Biochemist: This site offers helices with greasy and aromatic side chains, mixed with polar groups and bordered by acidic residues. How does a nanobody cover the oily parts without stranding the polar ones? The target is a DNA-binding MarR family transcriptional regulator from Deinococcus.

Target: MSFPEAAPLPAATDLHAQPLRFLTAYWGVWQGLSGRANDRLGAHGLDLRSFIALSYVQGQPTSPGELARVLDVPKYEVTRILDRLTALGAITRDSDPANARSRRLDVTPSGRALWHAAVQTVTAVVGPALATLGPRVDPLTADLEHLAALTEDTP

Starting nanobody: QVQLQESGGGLVQPGGSLRLSCAASGLTVPPISMSWYRQAPGKERELVATTFRNPAYTQYADSVKGRFTISRDNAKNTVSLQMNSLKPEDTAVYYCNLRILNLFPRFDYWGQGTQVTVSS

This is the structural model for those sequences.
Amino acid sequence: MSFPEAAPLPAATDLHAQPLRFLTAYWGVWQGLSGRANDRLGAHGLDLRSFIALSYVQGQPTSPGELARVLDVPKYEVTRILDRLTALGAITRDSDPANARSRRLDVTPSGRALWHAAVQTVTAVVGPALATLGPRVDPLTADLEHLAALTEDTP
Amino acid sequence: QVQLQESGGGLVQPGGSLRLSCAASGLTVPPISMSWYRQAPGKERELVATTFRNPAYTQYADSVKGRFTISRDNAKNTVSLQMNSLKPEDTAVYYCNLRILNLFPRFDYWGQGTQVTVSS
């Protein structure tokens, strides 16, 4: 960007201009859908965080320490989440006999069934909202996926 | 459980070609990106190529543009890397990476790596 010979005083930040407009819209969609999803997940004995944790545990091998990092929450919150999932019979947690610092998290068959049921619940929340967009859902989703696929942090 | 099977590495002379392949099993949703990374001894892992659901956005590292071609087969959940005009600098362990969105956490899955060695 270049300025003419005399630049005007900076205008007040317009929170409805890009890129802030996109971020604001994205946040609004997230808040609306996540709140409703969280309420509906209560029928399964879950909340949104415990559903996300279950999704992670059933998707790949993990430990409480790794889960705290992925969810960006304190260890005591991870403990609360894992206690709830254990009480639901959805996971098992064992001390690693060879390494006291490492715990192993495994999903149970009932935990996998619970996860599938919870996915259906979340799908029922999101589906009606997407239907209002008609044929624009597919290209919108593809653009969001592309943005989510971008990373500057290679492992 | 998601598993990645890499193949196609080996020893080749400079100027030669290799085709790497990575087949994924256990996927419940399509990946949003499929990538190849490489790591040479004593160096950091670097991105080589990434392809997306829309292949028009495919990206390559500057060092491999024009020599390497990434492609994906969504029906078989396979990503391939055709490597032509290989140079000694291409010597590395090559890793397949899949990125999946599965409700909130992005999941990155990595292969075990396949060795590519370019030497006379």
């Amino acid at each position: 960007m270049s300025f003419p010979e005399a630049a005007p005083l900076p205008a007040a930040t317009d929170l409805h201009a890009q890129p802030l407009r996109f971020l604001t819209a994205y946040w609004g969609v997230w808040q609306g859908l996540s709140g409703r999803a969280n309420d509906r997940l209560g029928a399964h004995g879950l909340d949104l965080r415990s559903f996300i944790a279950l999704s992670y545990v059933q998707g790949q091998p993990t430990s409480p320490g790794e889960l705290a990092r992925v969810l960006d929450v304190p260890k005591y919150e991870v403990t609360r989440i894992l206690d709830r999932l254990t009480a639901l019979g959805a996971i098992t947690r064992d001390s690693d006999p060879a390494n006291a610092r490492s715990r192993r998290l495994d999903v149970t068959p009932s935990g996998r069934a619970l996860w599938h049921a919870a996915v259906q619940t979340v799908t029922a929340v999101v589906g009606p909202a997407l239907a209002t967009l008609g044929p624009r859902v597919d290209p919108l989703t593809a653009d969001l996926e592309h943005l989510a696929a971008l990373t500057e942090d290679t492992p | 459980q998601v598993q990645l099977q890499e193949s196609g590495g080996g020893l080749v002379q400079p100027g030669g070609s290799l085709r790497l392949s990575c087949a994924a099993s256990g996927l419940t949703v399509p990946p949003i990106s499929m990538s190849w990374y490489r790591q040479a001894p004593g160096k950091e892992r670097e991105l080589v190529a990434t392809t997306f659901r829309n292949p028009a956005y495919t990206q390559y590292a500057d060092s491999v543009k024009g020599r390497f071609t990434i492609s994906r087969d969504n029906a078989k959940n396979t990503v391939s890397l055709q490597m032509n005009s290989l140079k000694p600098e291409d010597t590395a362990v090559y890793y397949c990476n899949l990125r999946i969105l599965n409700l909130f956490p992005r999941f990155d899955y990595w292969g075990q790596g396949t060795q590519v060695t370019v030497s006379s």

Structural biologist: At the outset, CDR3 lies against the target's F51, I52 and Y56, while CDR1 and CDR2 meet its E145, H146 and A149. Numbering runs sequentially along each chain, without an antibody scheme. All structures and binding changes here are computed, not observed.

Biochemist: How would you classify the nanobody's R53→K, in CDR2?

Structural biologist: As affinity-enhancing in the prediction, so it becomes the working design. Lysine keeps arginine's salt bridge to the target's E145. The binder's F52 and R99 gain packing on the target's L150 and A149, while its P105 leaves the target's I52. The slimmer cation may let its neighbors settle closer.

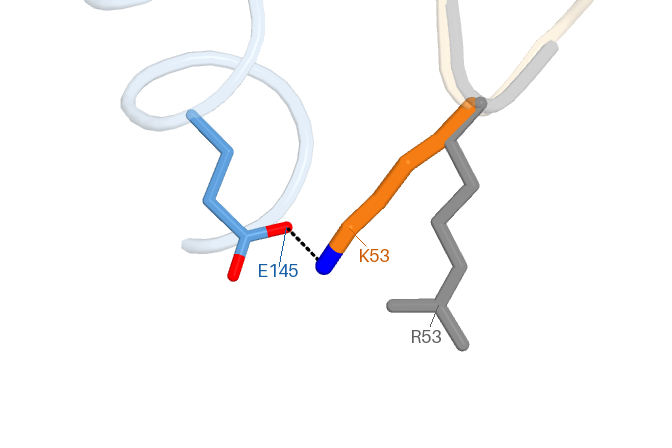
R53→K beside the target's E145, with the old side chain gray, the new one orange and target residues blue. Only one of the repeated predictions is pictured each time, with dashes for its possible hydrogen bonds; the discussion ignores those that don't recur across predictions.

Biochemist: Briefly, what does F107→W in CDR3 do to binding?

Structural biologist: It has no clear predicted effect, so F107 stays. Both rings rest on the target's Y56, and tryptophan trades its V70 for Q60, apparently an even exchange.

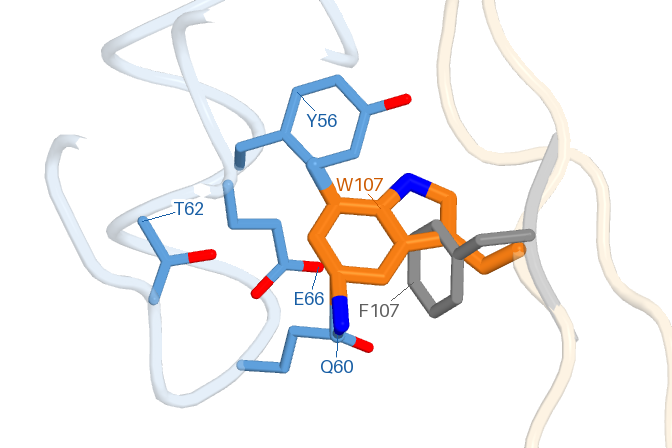
F107→W near the target's Y56 and Q60.

Biochemist: True or false: L103→V/P105→A in CDR3 strengthens binding.

Structural biologist: True, as modelled, and both mutations carry forward. Leucine lay on the target's S55 and W115; valine reaches F51, W115 and V119 and hydrogen-bonds to S55 through its backbone. Alanine swaps proline's contact with the target's V70 for S55 and Y56, and the binder's R106 gains a backbone hydrogen bond to Y56. Smaller residues may seat the loop better, though neither can be credited alone.

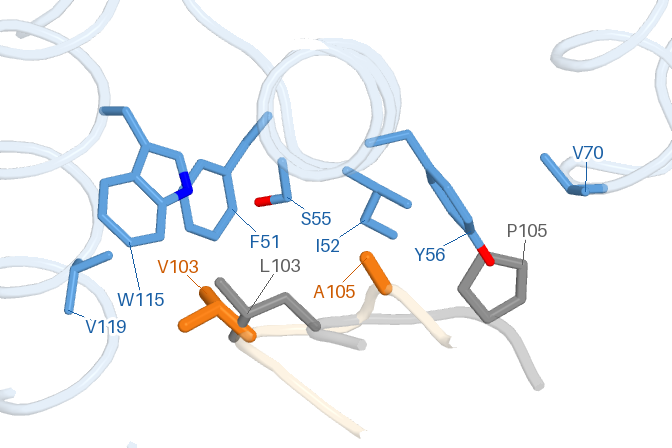
L103→V/P105→A among the target's F51, S55, Y56 and W115.

Biochemist: Where would you place R99→S/N102→F, also in CDR3?

Structural biologist: Predicted affinity rises, and this candidate becomes the working design. Serine gives up arginine's hydrogen bonds to the target backbone at A149 and T151. Asparagine had no stable partner, whereas phenylalanine covers the target's S55, G59 and W115. Burying that ring plausibly outweighs the lost bonds, but the mutations arrive together.

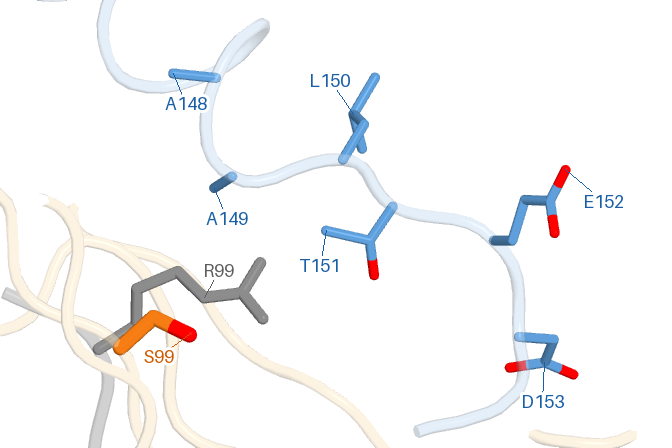
R99→S near the target's A149 and T151.

Biochemist: And binding with A105→V?

Structural biologist: The model has it impaired, so alanine stays. Valine holds the target's Y56 but loses S55, and the backbone hydrogen bonds from the binder's V103 and R106 disappear. Despite new packing elsewhere, the branched side chain seems to prop the loop off the helix.

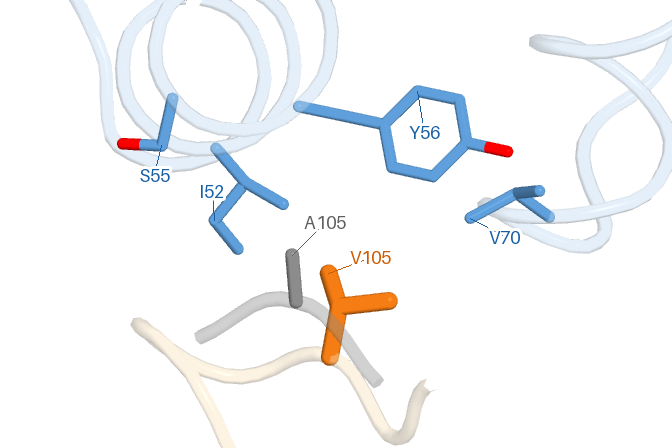
A105→V beside the target's S55 and Y56.

Biochemist: Is it true that I32→W in CDR1 tightens binding?

Structural biologist: False; predicted binding gets much weaker, and I32 is retained. Tryptophan meets the same target residues, E145, A148 and A149, but the binder's K53 loses its salt bridge and its D108 ends up near the target's like-charged E152. The bulk probably shifts the whole fit.

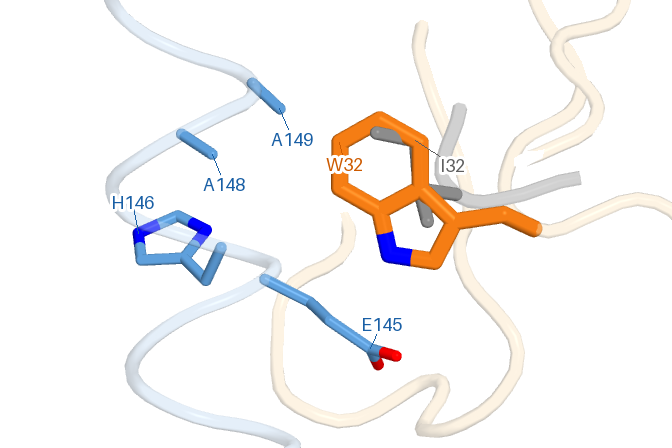
I32→W against the target's E145, A148 and A149.

Biochemist: What class does F102→S/R106→I fall into?

Structural biologist: Strongly affinity-reducing by prediction, and it is dropped. The mutations remove the ring on the target's W115 and the arginine that hydrogen-bonds to its A148 backbone. No reliable pose emerges, so the new contacts are unknown.

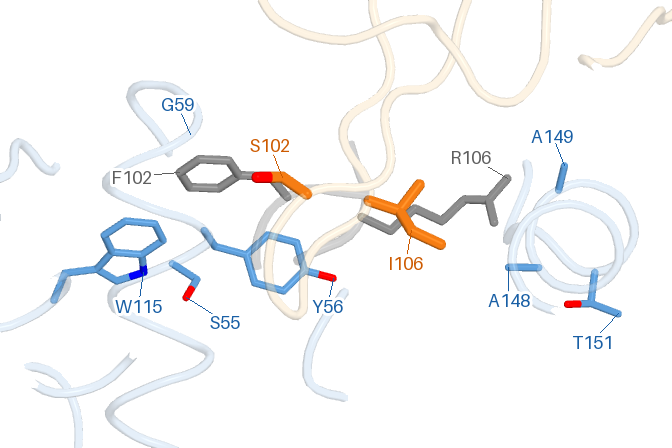
F102→S/R106→I with the target's S55, W115 and A148.

Biochemist: In short, V103→T/R106→Y?

Structural biologist: It badly impairs computed binding and is set aside. Threonine puts a hydroxyl where valine met the target's W115, and tyrosine removes the charged group near its A148. Either could be costly, but the pose is too uncertain to say.

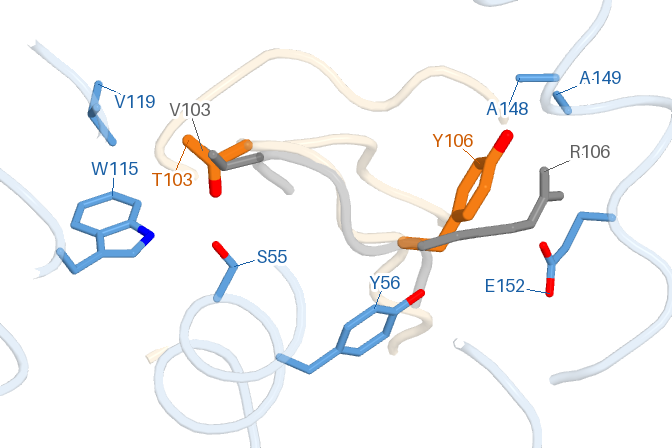
V103→T/R106→Y with the target's W115 and A148.

Biochemist: True or false: F52→W in CDR2 improves binding.

Structural biologist: False; it is expected to weaken sharply, so F52 stays. The larger ring keeps the target's H146 and A149 but loses L150, and the binder's I32 comes off A148 and A149. The target's E152 gains a salt bridge from the binder's R106 but also sits near its D108. Tryptophan looks too large here.

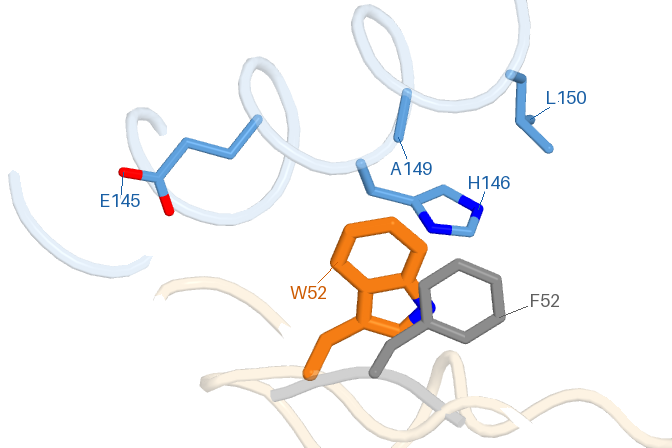
F52→W beside the target's H146, A149 and L150.

Biochemist: How does S33→F/F102→T classify, spanning CDR1 and CDR3?

Structural biologist: As affinity-reducing in the model, so neither is kept. F33 packs on the target's A149, which serine only grazed. Threonine, however, abandons the target's S55, G59 and W115, and the binder's V103 loses its hydrogen bond. The added ring does not appear to repay the missing one.

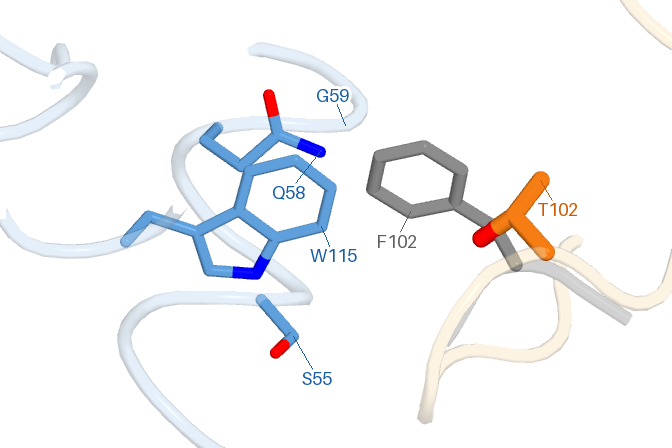
F102→T near the target's S55, G59 and W115.

Biochemist: What about binding with Y57→I/R106→G, in CDR2 and CDR3?

Structural biologist: Predicted to be far weaker, and the working design stands. Tyrosine rested on the target's H146, and arginine linked its Y56 and A148. Glycine may also loosen the loop, but without a trustworthy pose that is conjecture.

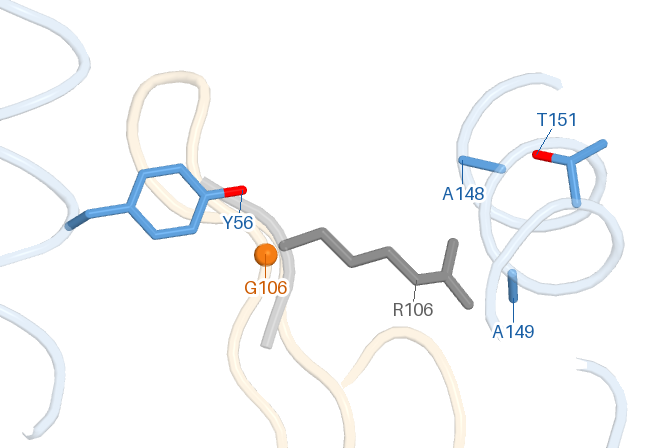
R106→G with the target's Y56 and A148.

Biochemist: Would it be true to say F52→Y strengthens binding?

Structural biologist: False; computed binding is essentially unchanged, and phenylalanine remains. Tyrosine covers the same target residues, H146, A149 and L150. The spot seems to accept a six-membered ring with or without a hydroxyl.

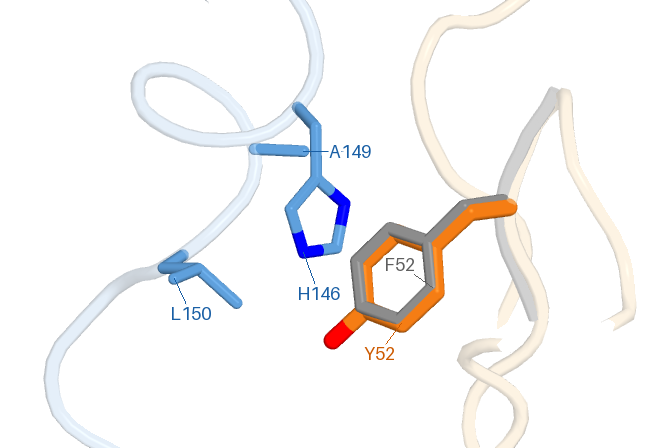
F52→Y against the target's H146, A149 and L150.

Biochemist: Which category fits V103→M/A105→V?

Structural biologist: Affinity-reducing, by prediction, so it is not adopted. Methionine adds the target's F51 to valine's W115 contact, but merely packs on S55 without the hydrogen bond. V105 again loses S55, and the binder's F102 slips off the target's G59 and W115. A105→V was unfavorable alone, so methionine's share is unclear.

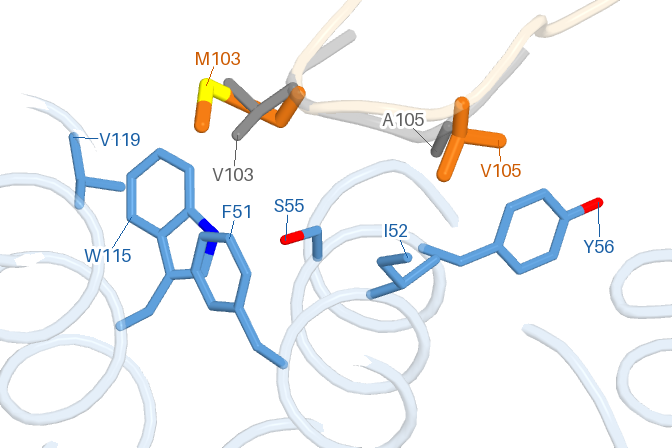
V103→M/A105→V among the target's F51, S55, Y56 and W115.

Biochemist: Briefly, F102→S/V103→L and binding?

Structural biologist: The pair impairs it in the model and is discarded. Serine only brushes the target's Y56, while leucine meets F51 in place of S55 and W115. The binder's R106 loses its bond to Y56, and its F107 leaves the target's G59 and Q60, suggesting a wider loosening of CDR3.

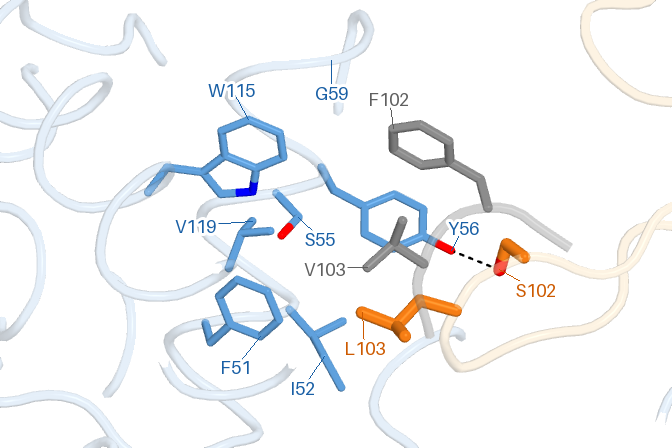
F102→S/V103→L near the target's F51, S55 and W115.

Biochemist: True or false: F104→L in CDR3 strengthens binding.

Structural biologist: True; predicted binding improves, and L104 joins the working design. Phenylalanine touched the target's W30, F51, I52 and V122, whereas leucine keeps only F51 and I52. The contacts do not explain the gain; perhaps leucine fits this greasy spot with less strain.

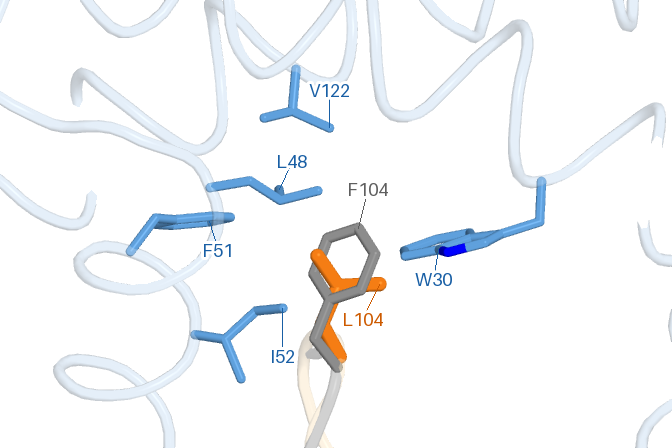
F104→L among the target's W30, F51, I52 and V122.

Biochemist: How would you class R106→Y/Y109→N in CDR3?

Structural biologist: As lowering modelled affinity, so both are left behind. Tyrosine at 106 preserves the backbone bond to the target's Y56 but loses arginine's bond to A148. Position 109 only skims the target's Q60 either way. The binder's framework residues Y37 and L47 also release the target's D153. Losing arginine is the likelier cause, though it is not isolated.

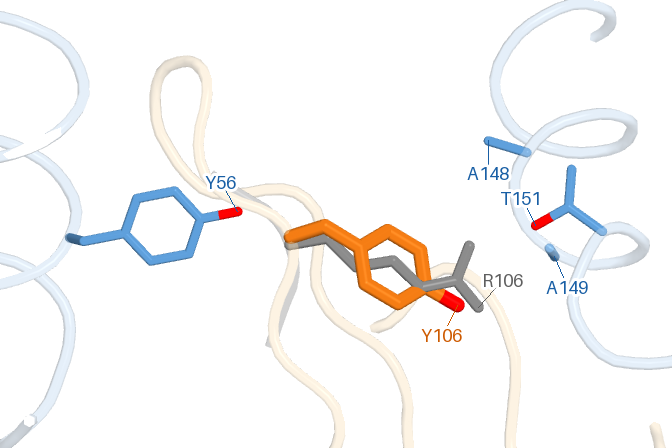
R106→Y near the target's Y56 and A148.

Biochemist: The effect of F102→Y, in brief?

Structural biologist: Essentially none is predicted, so F102 stays. Tyrosine keeps the target's S55, G59 and W115 and adds Q58. The shared ring probably does the work.

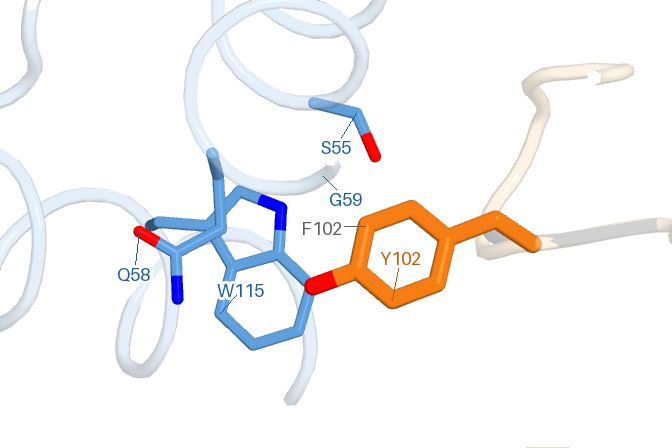
F102→Y against the target's S55, Q58, G59 and W115.

Biochemist: True or false: Y57→F/F107→I improves binding.

Structural biologist: False; it is computed to weaken, and the working design is unchanged. F57 still lies on the target's H146, and I107 on its Y56, G59 and Q60, but the binder's R106 loses its backbone bond to Y56. A flat ring at 107 may support the loop better, though the missing hydroxyl at 57 could also matter.

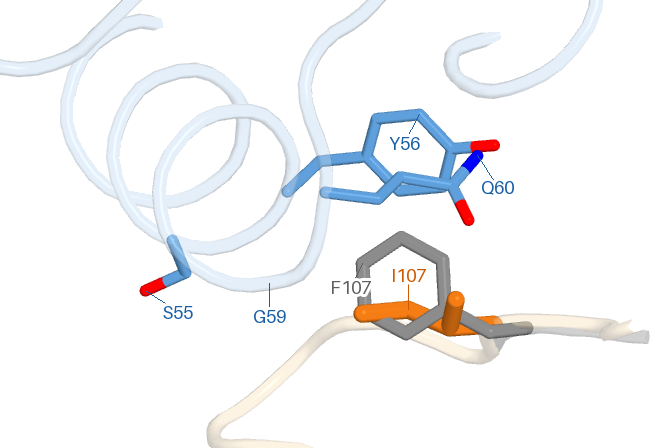
F107→I beside the target's Y56, G59 and Q60.

Biochemist: Which design comes out best overall?

Structural biologist: The one carrying R53→K/R99→S/N102→F/L103→V/F104→L/P105→A. Its predicted binding is far better than the starting nanobody's, and the modelled interface is confident.

Final sequence: QVQLQESGGGLVQPGGSLRLSCAASGLTVPPISMSWYRQAPGKERELVATTFKNPAYTQYADSVKGRFTISRDNAKNTVSLQMNSLKPEDTAVYYCNLSILFVLARFDYWGQGTQVTVSS

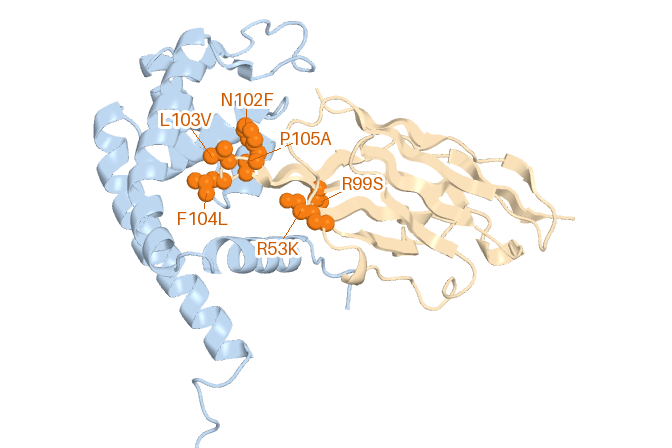
The whole final complex, with the target pale blue, the binder pale orange and side chains that differ from the start as orange spheres.

Biochemist: So what does this target want from a binder?

Structural biologist: The predictions favor a CDR3 that lies close along the target's helix from F51 to G59. That means phenylalanine or tyrosine at binder position 102 against the target's W115, compact valine at 103, leucine at 104 on its F51 and I52, and small alanine at 105. Backbone hydrogen bonds from 103 and 106 to the target's S55 and Y56 accompany this fit, with an aromatic ring at 107 on Y56. Arginine at 106 reaches the target's A148 backbone; every candidate replacing it is predicted to bind worse, although each carries another mutation.

On the target's stretch from E145 to L150, the predictions favor isoleucine at binder position 32, phenylalanine or tyrosine at 52 and lysine at 53 to pair with E145, with Y57 resting on the target's H146. They argue against tryptophan at 32 or 52, valine at 105 and, more tentatively, small polar residues at 102. Close fit appears to matter more here than added bulk.